# Swapping side chains on a minibinder against RsfS

The target was the ribosomal silencing factor RsfS from Clostridia: MDQKAIALAAAKALDAKRGKDIVVLKVDEMTVITDYMVIATGRSVPQVKALAENVEEELAKLDLFARRREGVNEGHWCILDYGDVMVHIFHEQDREYYQLERLWSNGTNEVEFESDGNETSAEE

The starting design was a helical minibinder of 83 residues: GEEEERRREEEERRRRRIIRRPLHFLLGSMRDAGVSEEVIRAAEELMEDAGNEELDELLEIFFSYYKNEDDLEEALERFRRRR

Predicted complex (target, then binder):
Amino acid sequence: MDQKAIALAAAKALDAKRGKDIVVLKVDEMTVITDYMVIATGRSVPQVKALAENVEEELAKLDLFARRREGVNEGHWCILDYGDVMVHIFHEQDREYYQLERLWSNGTNEVEFESDGNETSAEE
Amino acid sequence: GEEEERRREEEERRRRRIIRRPLHFLLGSMRDAGVSEEVIRAAEELMEDAGNEELDELLEIFFSYYKNEDDLEEALERFRRRR
Repeated sequence: MDQKAIALAAAKALDAKRGKDIVVLKVDEMTVITDYMVIATGRSVPQVKALAENVEEELAKLDLFARRREGVNEGHWCILDYGDVMVHIFHEQDREYYQLERLWSNGTNEVEFESDGNETSAEE
Repeated sequence: GEEEERRREEEERRRRRIIRRPLHFLLGSMRDAGVSEEVIRAAEELMEDAGNEELDELLEIFFSYYKNEDDLEEALERFRRRR
């Protein structure tokens, strides 16, 4: 499964649990850490944890397992590391404080992600 | 008062817990990318004594390295000298 498809699957899992401000960034030309960053926001510590667990659950169905997990128990800045894809899930306060996507977005590297709202608009 | 001081101290400890895990994650990736153990340990030592503002600065230093905008060892040395 290619890394873009993995990133979009993670974004879909975040959207399914109503993750907020979901952004997928292609960063392979900017860093060696990973190829894609998926960034999302939860409105509460329990929601951040639920978002992380749902990403893990959905990717496990694809036989994908994070090689590292950080911060899930705290629910403020969670990292799920799948190698070629990194998922960052922030509590709303921490998303606003760190603004991680500003460090990694260059205006042209956002991968378009279809959410429930886009599907509703397309039906028109 | 005493309760406000206690609340500030608890919030400060909470923020240090939150940021330390991402910082250690980034150091692990640097180690995997071939950064020497000497430089990694220097960064770890700086993190142990760091307050919240210093941890935020270390995060920026690590990101600048990952974006090829700054040399890690030189950036850590500048940070150490400012302390």

The site on RsfS included a strand surface carrying Trp77, Ile79 and Met86, bordered by the charged Arg68, Glu70, Glu74 and Asp81. Alongside lay a helical region with Asp94, Tyr97, Tyr98, Leu100, Leu103 and Trp104, and a loop running from Glu29 to Ile33.

At the start, the binder's first helix laid Pro22 and Phe25 on the strands, while Leu59 and Phe63 of its third helix met the helical region. Each step applied one or two swaps to the current lead, the best design up to that point. All structures and binding changes here are computational predictions, not experimental observations.

## Step 1: R14Y

R14Y was predicted to be tolerated, with no advantage over the starting design. In the binder's first helix, Arg14 had lain against the target's His76 and hydrogen-bonded to it. Tyrosine did the same and also bonded to the target's Asp94, but packing on its Ile79 and Tyr97 lapsed elsewhere. These changes may have cancelled out, and arginine stayed.

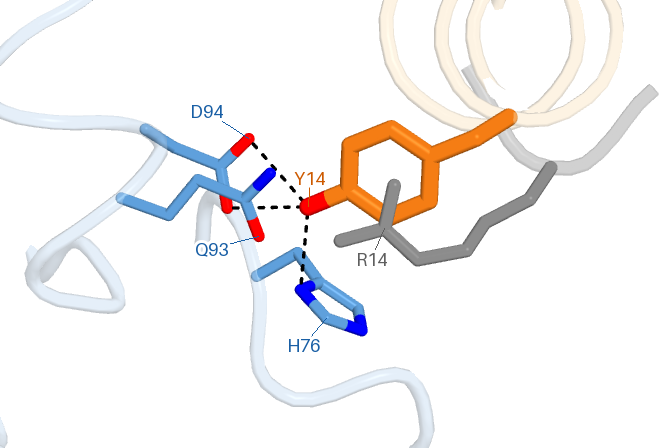
R14Y near His76, Gln93 and Asp94, with the old side chain in gray, the new one in orange and target residues in blue. Dashes in these pictures mark polar contacts in a single prediction; the description keeps to bonds found in a majority of the models.

## Step 2: F25I

Predicted binding was essentially unchanged by F25I, which was not kept. Phe25 had spanned the target's Arg68, Glu70, Ile79, Asp81 and Met86. The smaller isoleucine gave up the last two and picked up Arg69. The binder also gained a hydrogen bond from the Gly28 backbone and a salt bridge from Asp32, which may have compensated.

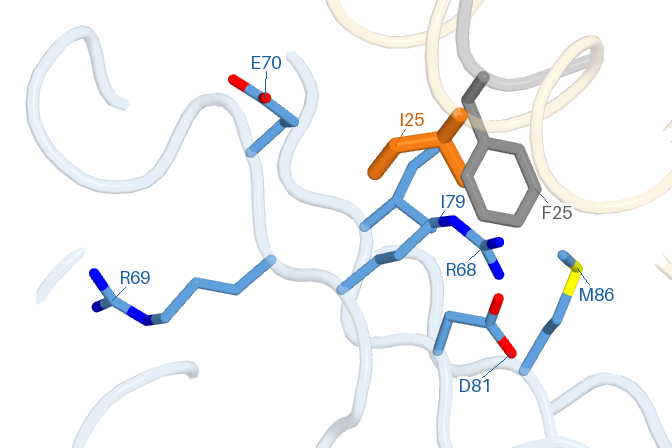
F25I among the target's Arg68, Arg69, Glu70, Ile79, Asp81 and Met86.

## Step 3: F25Q

F25Q brought neither a predicted gain nor a loss, so phenylalanine remained. Glutamine still rested on the target's Arg68, Glu70 and Ile79, although it missed Asp81 and Met86. This partly charged patch apparently did not require an aromatic ring.

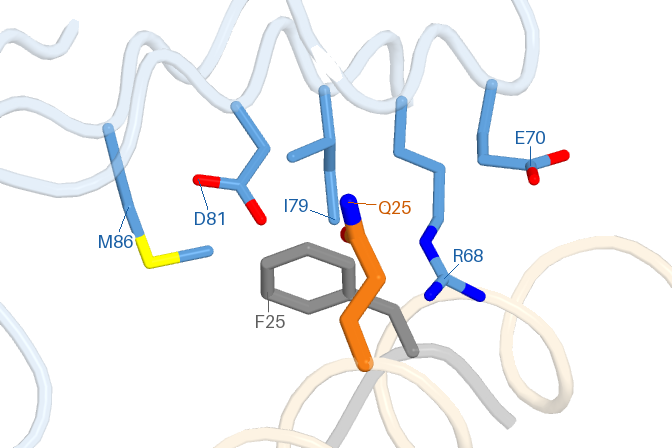
F25Q with the target's Arg68, Glu70, Ile79, Asp81 and Met86.

## Step 4: I18N+K67S

The pair I18N+K67S was predicted to be tolerated but did not displace the current lead. In the first helix, Ile18 had touched the target's His76, while Lys67, in a binder loop, had bonded to the backbone of the target's Leu103 and leaned on Trp104. Neither replacement held a steady contact. The binder shifted, losing some further contacts but finding new ones with the target's Ile33, Leu100 and Leu103, perhaps an even trade.

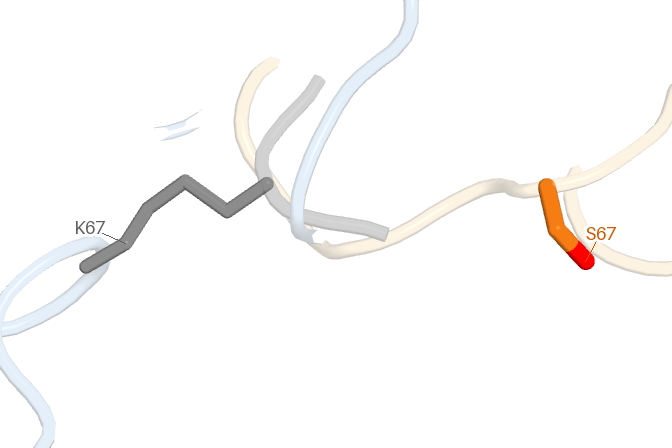
K67S, with the old binder overlaid on the new pose and no target residue near enough to draw.

## Step 5: I18T+K67G

I18T+K67G gave a predicted gain and became the current lead. Thr18 exchanged isoleucine's contact with the target's His76 for a hydrogen bond to Glu74, whose carboxylate suits a hydroxyl donor. Gly67 lost the lysine's contacts and only grazed the target's Val32.

Elsewhere, the binder's Arg14 formed a salt bridge with the target's Asp94, its Glu60 reached Leu103, and its Phe63 backbone bonded to Thr31, while Leu59 and Tyr66 lost some packing. Because the swaps came together, neither could be credited alone.

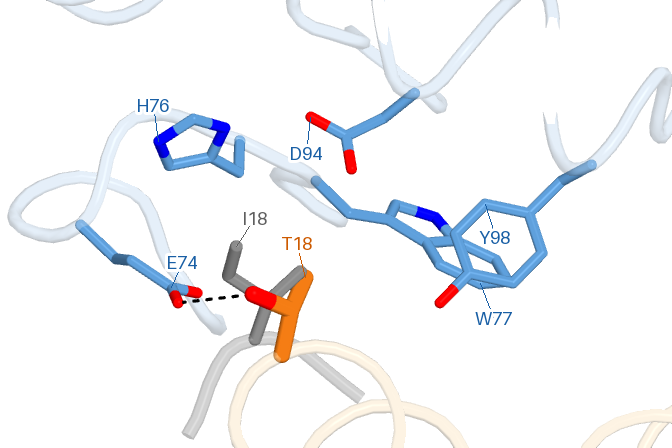
I18T with the target's Glu74, His76, Trp77, Asp94 and Tyr98.

## Step 6: P22A

P22A was predicted to be advantageous and was carried forward. Pro22 had touched the target's Trp77 and Ile79. Alanine kept only Trp77, but the binder's Thr18 now met that ring too, and Phe25 reached the target's Arg69. Proline lacks the amide hydrogen needed for helical hydrogen bonding, so alanine may have let the first helix sit better against the strands.

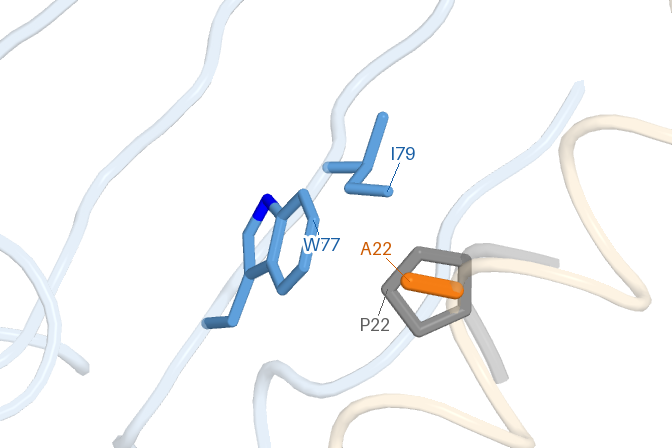
P22A beside the target's Trp77 and Ile79.

## Step 7: F25Y

A predicted loss followed F25Y, and the swap was dropped. Tyrosine hydrogen-bonded to the target's Asp81, but gave up phenylalanine's contacts with Arg69 and Glu70 and its backbone bond to Arg68. The binder's Ser29 also lost its bond to Arg68. Accommodating the hydroxyl probably cost more than the new bond returned.

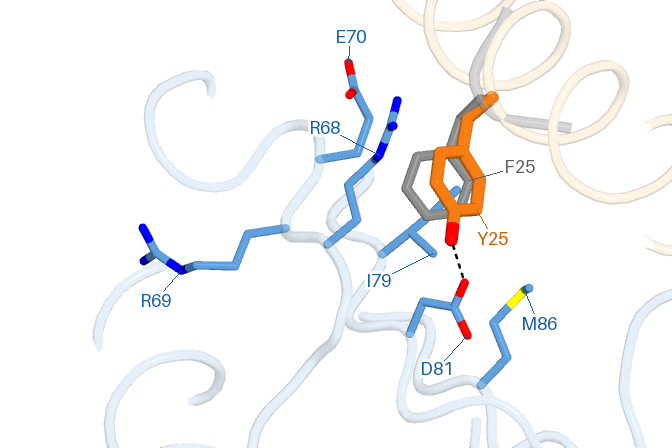
F25Y against the target's Arg68, Arg69, Glu70, Ile79, Asp81 and Met86.

## Step 8: S29R+E73R

S29R+E73R was neutral in the prediction and was not adopted. In the first helix, Ser29 had touched the target's Ile33 and bonded to Arg68. Arginine formed a salt bridge with the target's Asp81 and bonded to the backbones of Ile33 and Gly83. However, the binder's Phe25 lost its bond to Arg68 and its contact with Arg69, possibly offsetting these additions. Position 73, in the binder's fourth helix, had no lasting target contact before or after.

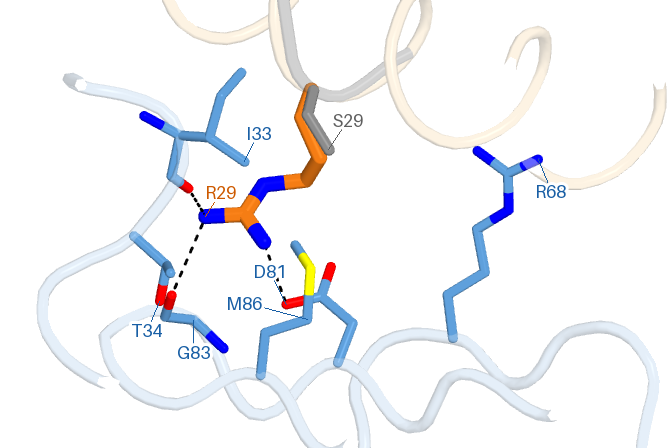
S29R near the target's Ile33, Arg68, Asp81, Gly83 and Met86.

## Step 9: I19S

I19S produced a large predicted gain and joined the current lead. Ile19, in the first helix, had rested against the target's Tyr98, and serine hydrogen-bonded to it instead. The binder's Leu59 regained contact with that tyrosine, and its Arg15 formed a salt bridge with the target's Asp94. A small polar side chain plausibly gave Tyr98 a bonding partner while leaving room for neighbours to close in.

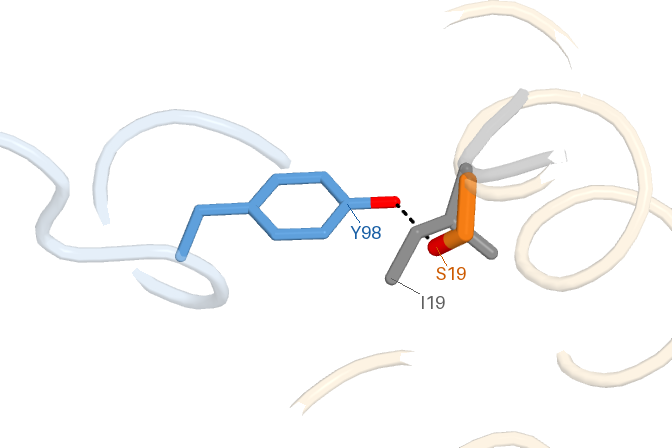
I19S next to the target's Tyr98.

## Step 10: R15E

R15E was predicted to be damaging, so arginine was retained. From the first helix, Arg15 had paired with the target's Asp94 and lain along Tyr97 and Tyr98. Glutamate kept the Tyr97 contact and made a backbone hydrogen bond to Tyr98, but lost the salt bridge. Reversing the charge near an aspartate was the likely cost.

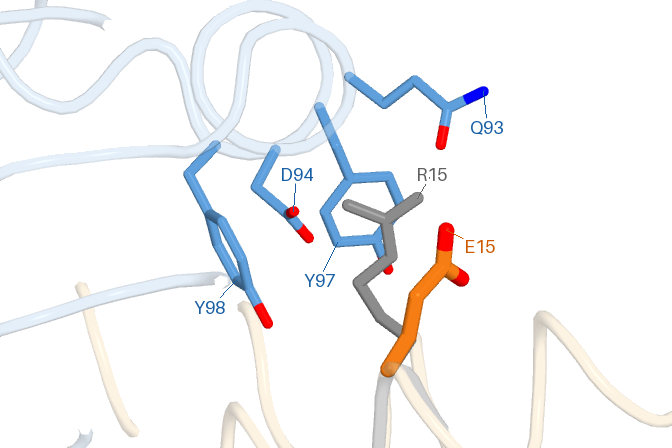
R15E with the target's Gln93, Asp94, Tyr97 and Tyr98.

## Step 11: F25I

Applied to the newer lead, F25I was again predicted to be tolerated, and again was not kept. Isoleucine held the target's Arg68, Glu70 and Ile79 but lost the ring's wider reach and the backbone bond to Arg68. The binder's Leu26 took up contact with the target's Met86, and its Asp32 paired with Arg67 and Arg68, perhaps making up the difference.

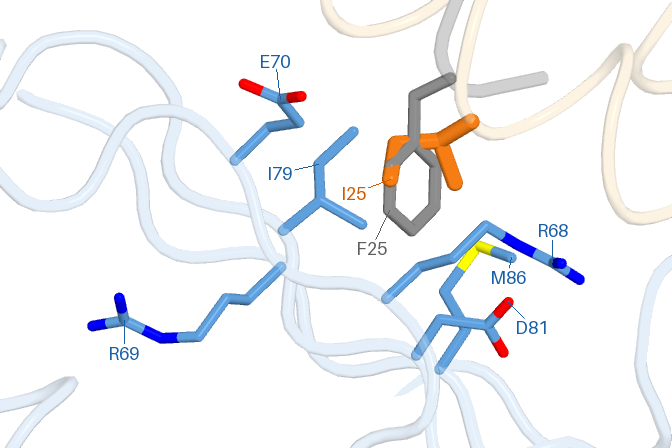
F25I facing the target's Arg68, Arg69, Glu70, Ile79, Asp81 and Met86.

## Step 12: G28A

With G28A came a predicted loss, and glycine stayed in the first helix. Gly28 had only brushed the target's Arg68. Alanine packed against it, and the backbone bond from the binder's Phe25 to that arginine disappeared, despite new contacts elsewhere. The methyl group may have displaced Arg68, although the same bond had been lost in neutral steps, so the contacts did not fully explain the result.

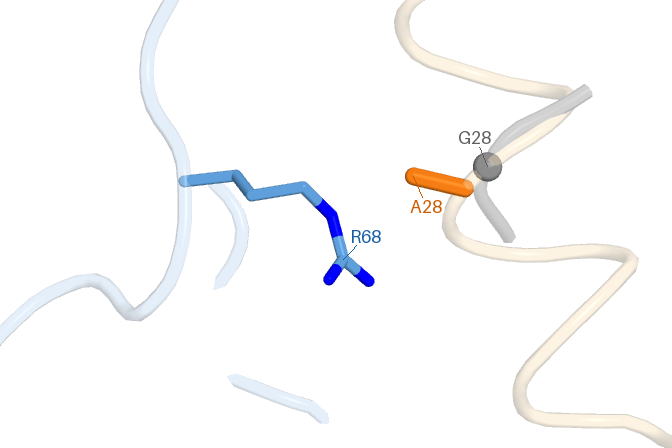
G28A beside the target's Arg68.

## Step 13: S19A+Y65N

S19A+Y65N was predicted to be severely damaging and was discarded. Alanine lacked the hydroxyl of Ser19 and scarcely met the target's Tyr98. Tyr65, in a binder loop, had packed against the target's Val32 and made backbone hydrogen bonds with Thr31 and Val32, whereas asparagine made no stable contact. The binder's Phe63 also lost its bond to Thr31. Two separate attachments gave way together, so their shares of the loss were unknown.

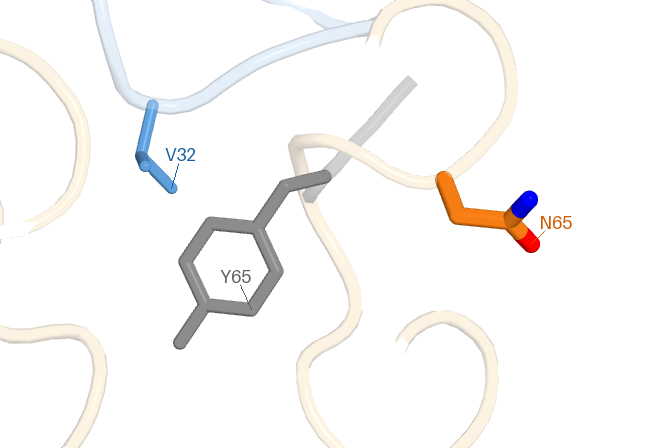
Y65N near the target's Val32.

## Step 14: E11R

The prediction for E11R was level with the current lead, which stood. Neither side chain at this first-helix position engaged the target steadily, which probably explains why reversing the charge mattered so little. A new backbone bond from the binder's Arg15 to the target's Tyr98 brought no evident benefit.

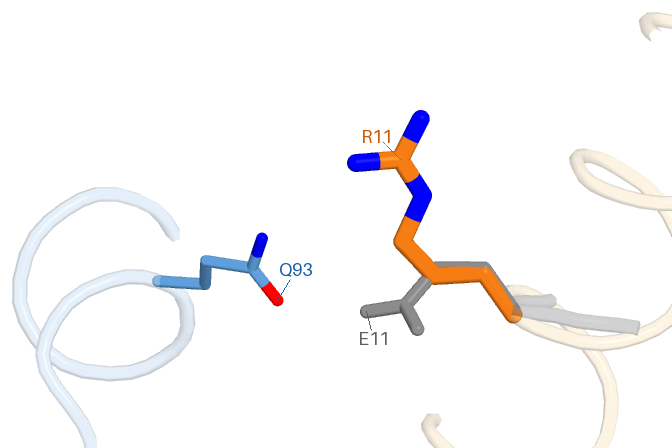
E11R with the target's Gln93.

## Step 15: R17E+Y66M

R17E+Y66M was predicted to be advantageous, and both swaps were kept. Position 17, in the first helix, had no steady target contact in either form. In the binder's loop, Tyr66 had rested on the target's Met30 and Thr31, while the flexible methionine lay on Glu29 and Met30.

The binder's Arg14 also regained its bond to the target's His76, and its Arg15 and Thr18 added contacts with Tyr98. The gain could have come from the loop's fit, an indirect effect on the helix, or both.

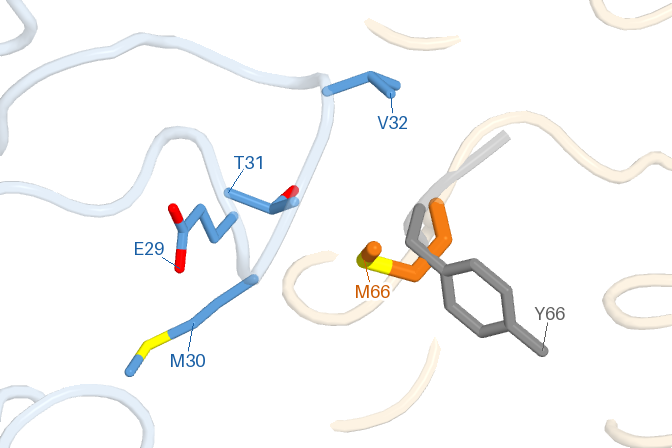
Y66M along the target's Glu29, Met30, Thr31 and Val32.

## Step 16: F25D

F25D caused a large predicted loss and was rejected. Aspartate still touched the target's Glu70 and Ile79, but lost phenylalanine's contacts with Arg68, Asp81 and Met86 and placed a negative charge close to Glu70. Since the smaller, uncharged isoleucine and glutamine had been tolerated in earlier leads, repulsion was a likelier cause than size alone.

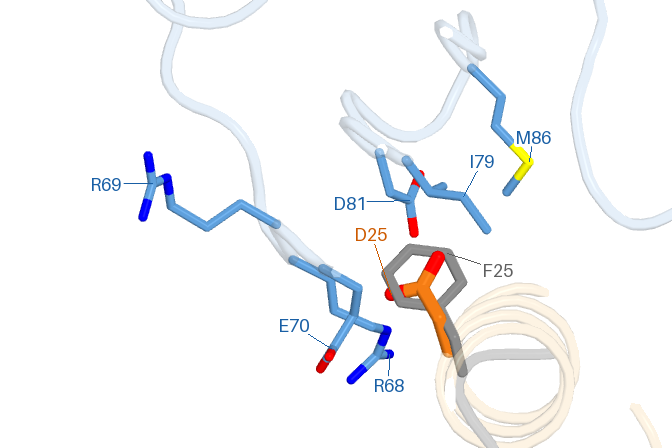
F25D amid the target's Arg68, Arg69, Glu70, Ile79, Asp81 and Met86.

## The final design

The best design came from step 15 and carried R17E+I18T+I19S+P22A+Y66M+K67G. It showed a large predicted gain over the start, and its interface was modelled with confidence.

Its sequence was: GEEEERRREEEERRRRETSRRALHFLLGSMRDAGVSEEVIRAAEELMEDAGNEELDELLEIFFSYMGNEDDLEEALERFRRRR

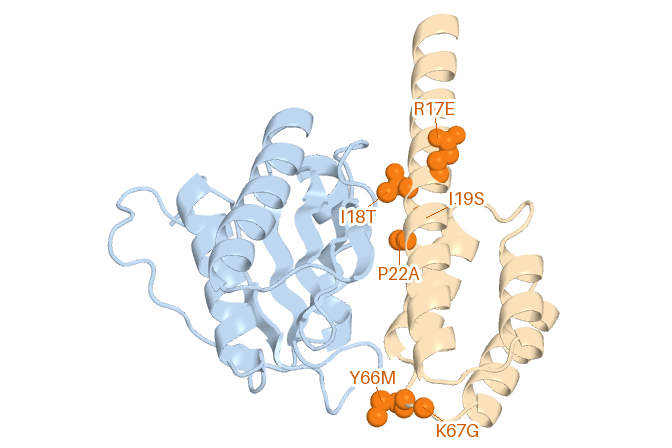
The final complex, with the target in pale blue, the binder in pale orange and side chains that differ from the start as orange spheres.

## What RsfS wants from a binder

Along the binder's first helix, the predictions favored small residues facing the target's aromatic rings. The clearest cases were serine at 19, hydrogen-bonding to Tyr98, and alanine in place of proline at 22, against Trp77. They also favored arginine at 15 opposite the target's Asp94. Binder position 25 suited an uncharged side chain across the target's Arg68, Glu70 and Ile79, with isoleucine or glutamine about as good as phenylalanine.

In the third helix, Leu59 and Phe63 supplied hydrophobic contacts, the latter with the target's Trp77, Leu100, Leu103 and Trp104, although neither was varied. The binder's Tyr65 and Met66 held the target's Glu29 to Val32 loop. The binder's Glu17, Thr18, Met66 and Gly67 were favored only as members of pairs.

The predictions argued against acidic residues at binder positions 15 and 25, tyrosine at 25, even a methyl group at 28, and giving up Ser19 and Tyr65 together.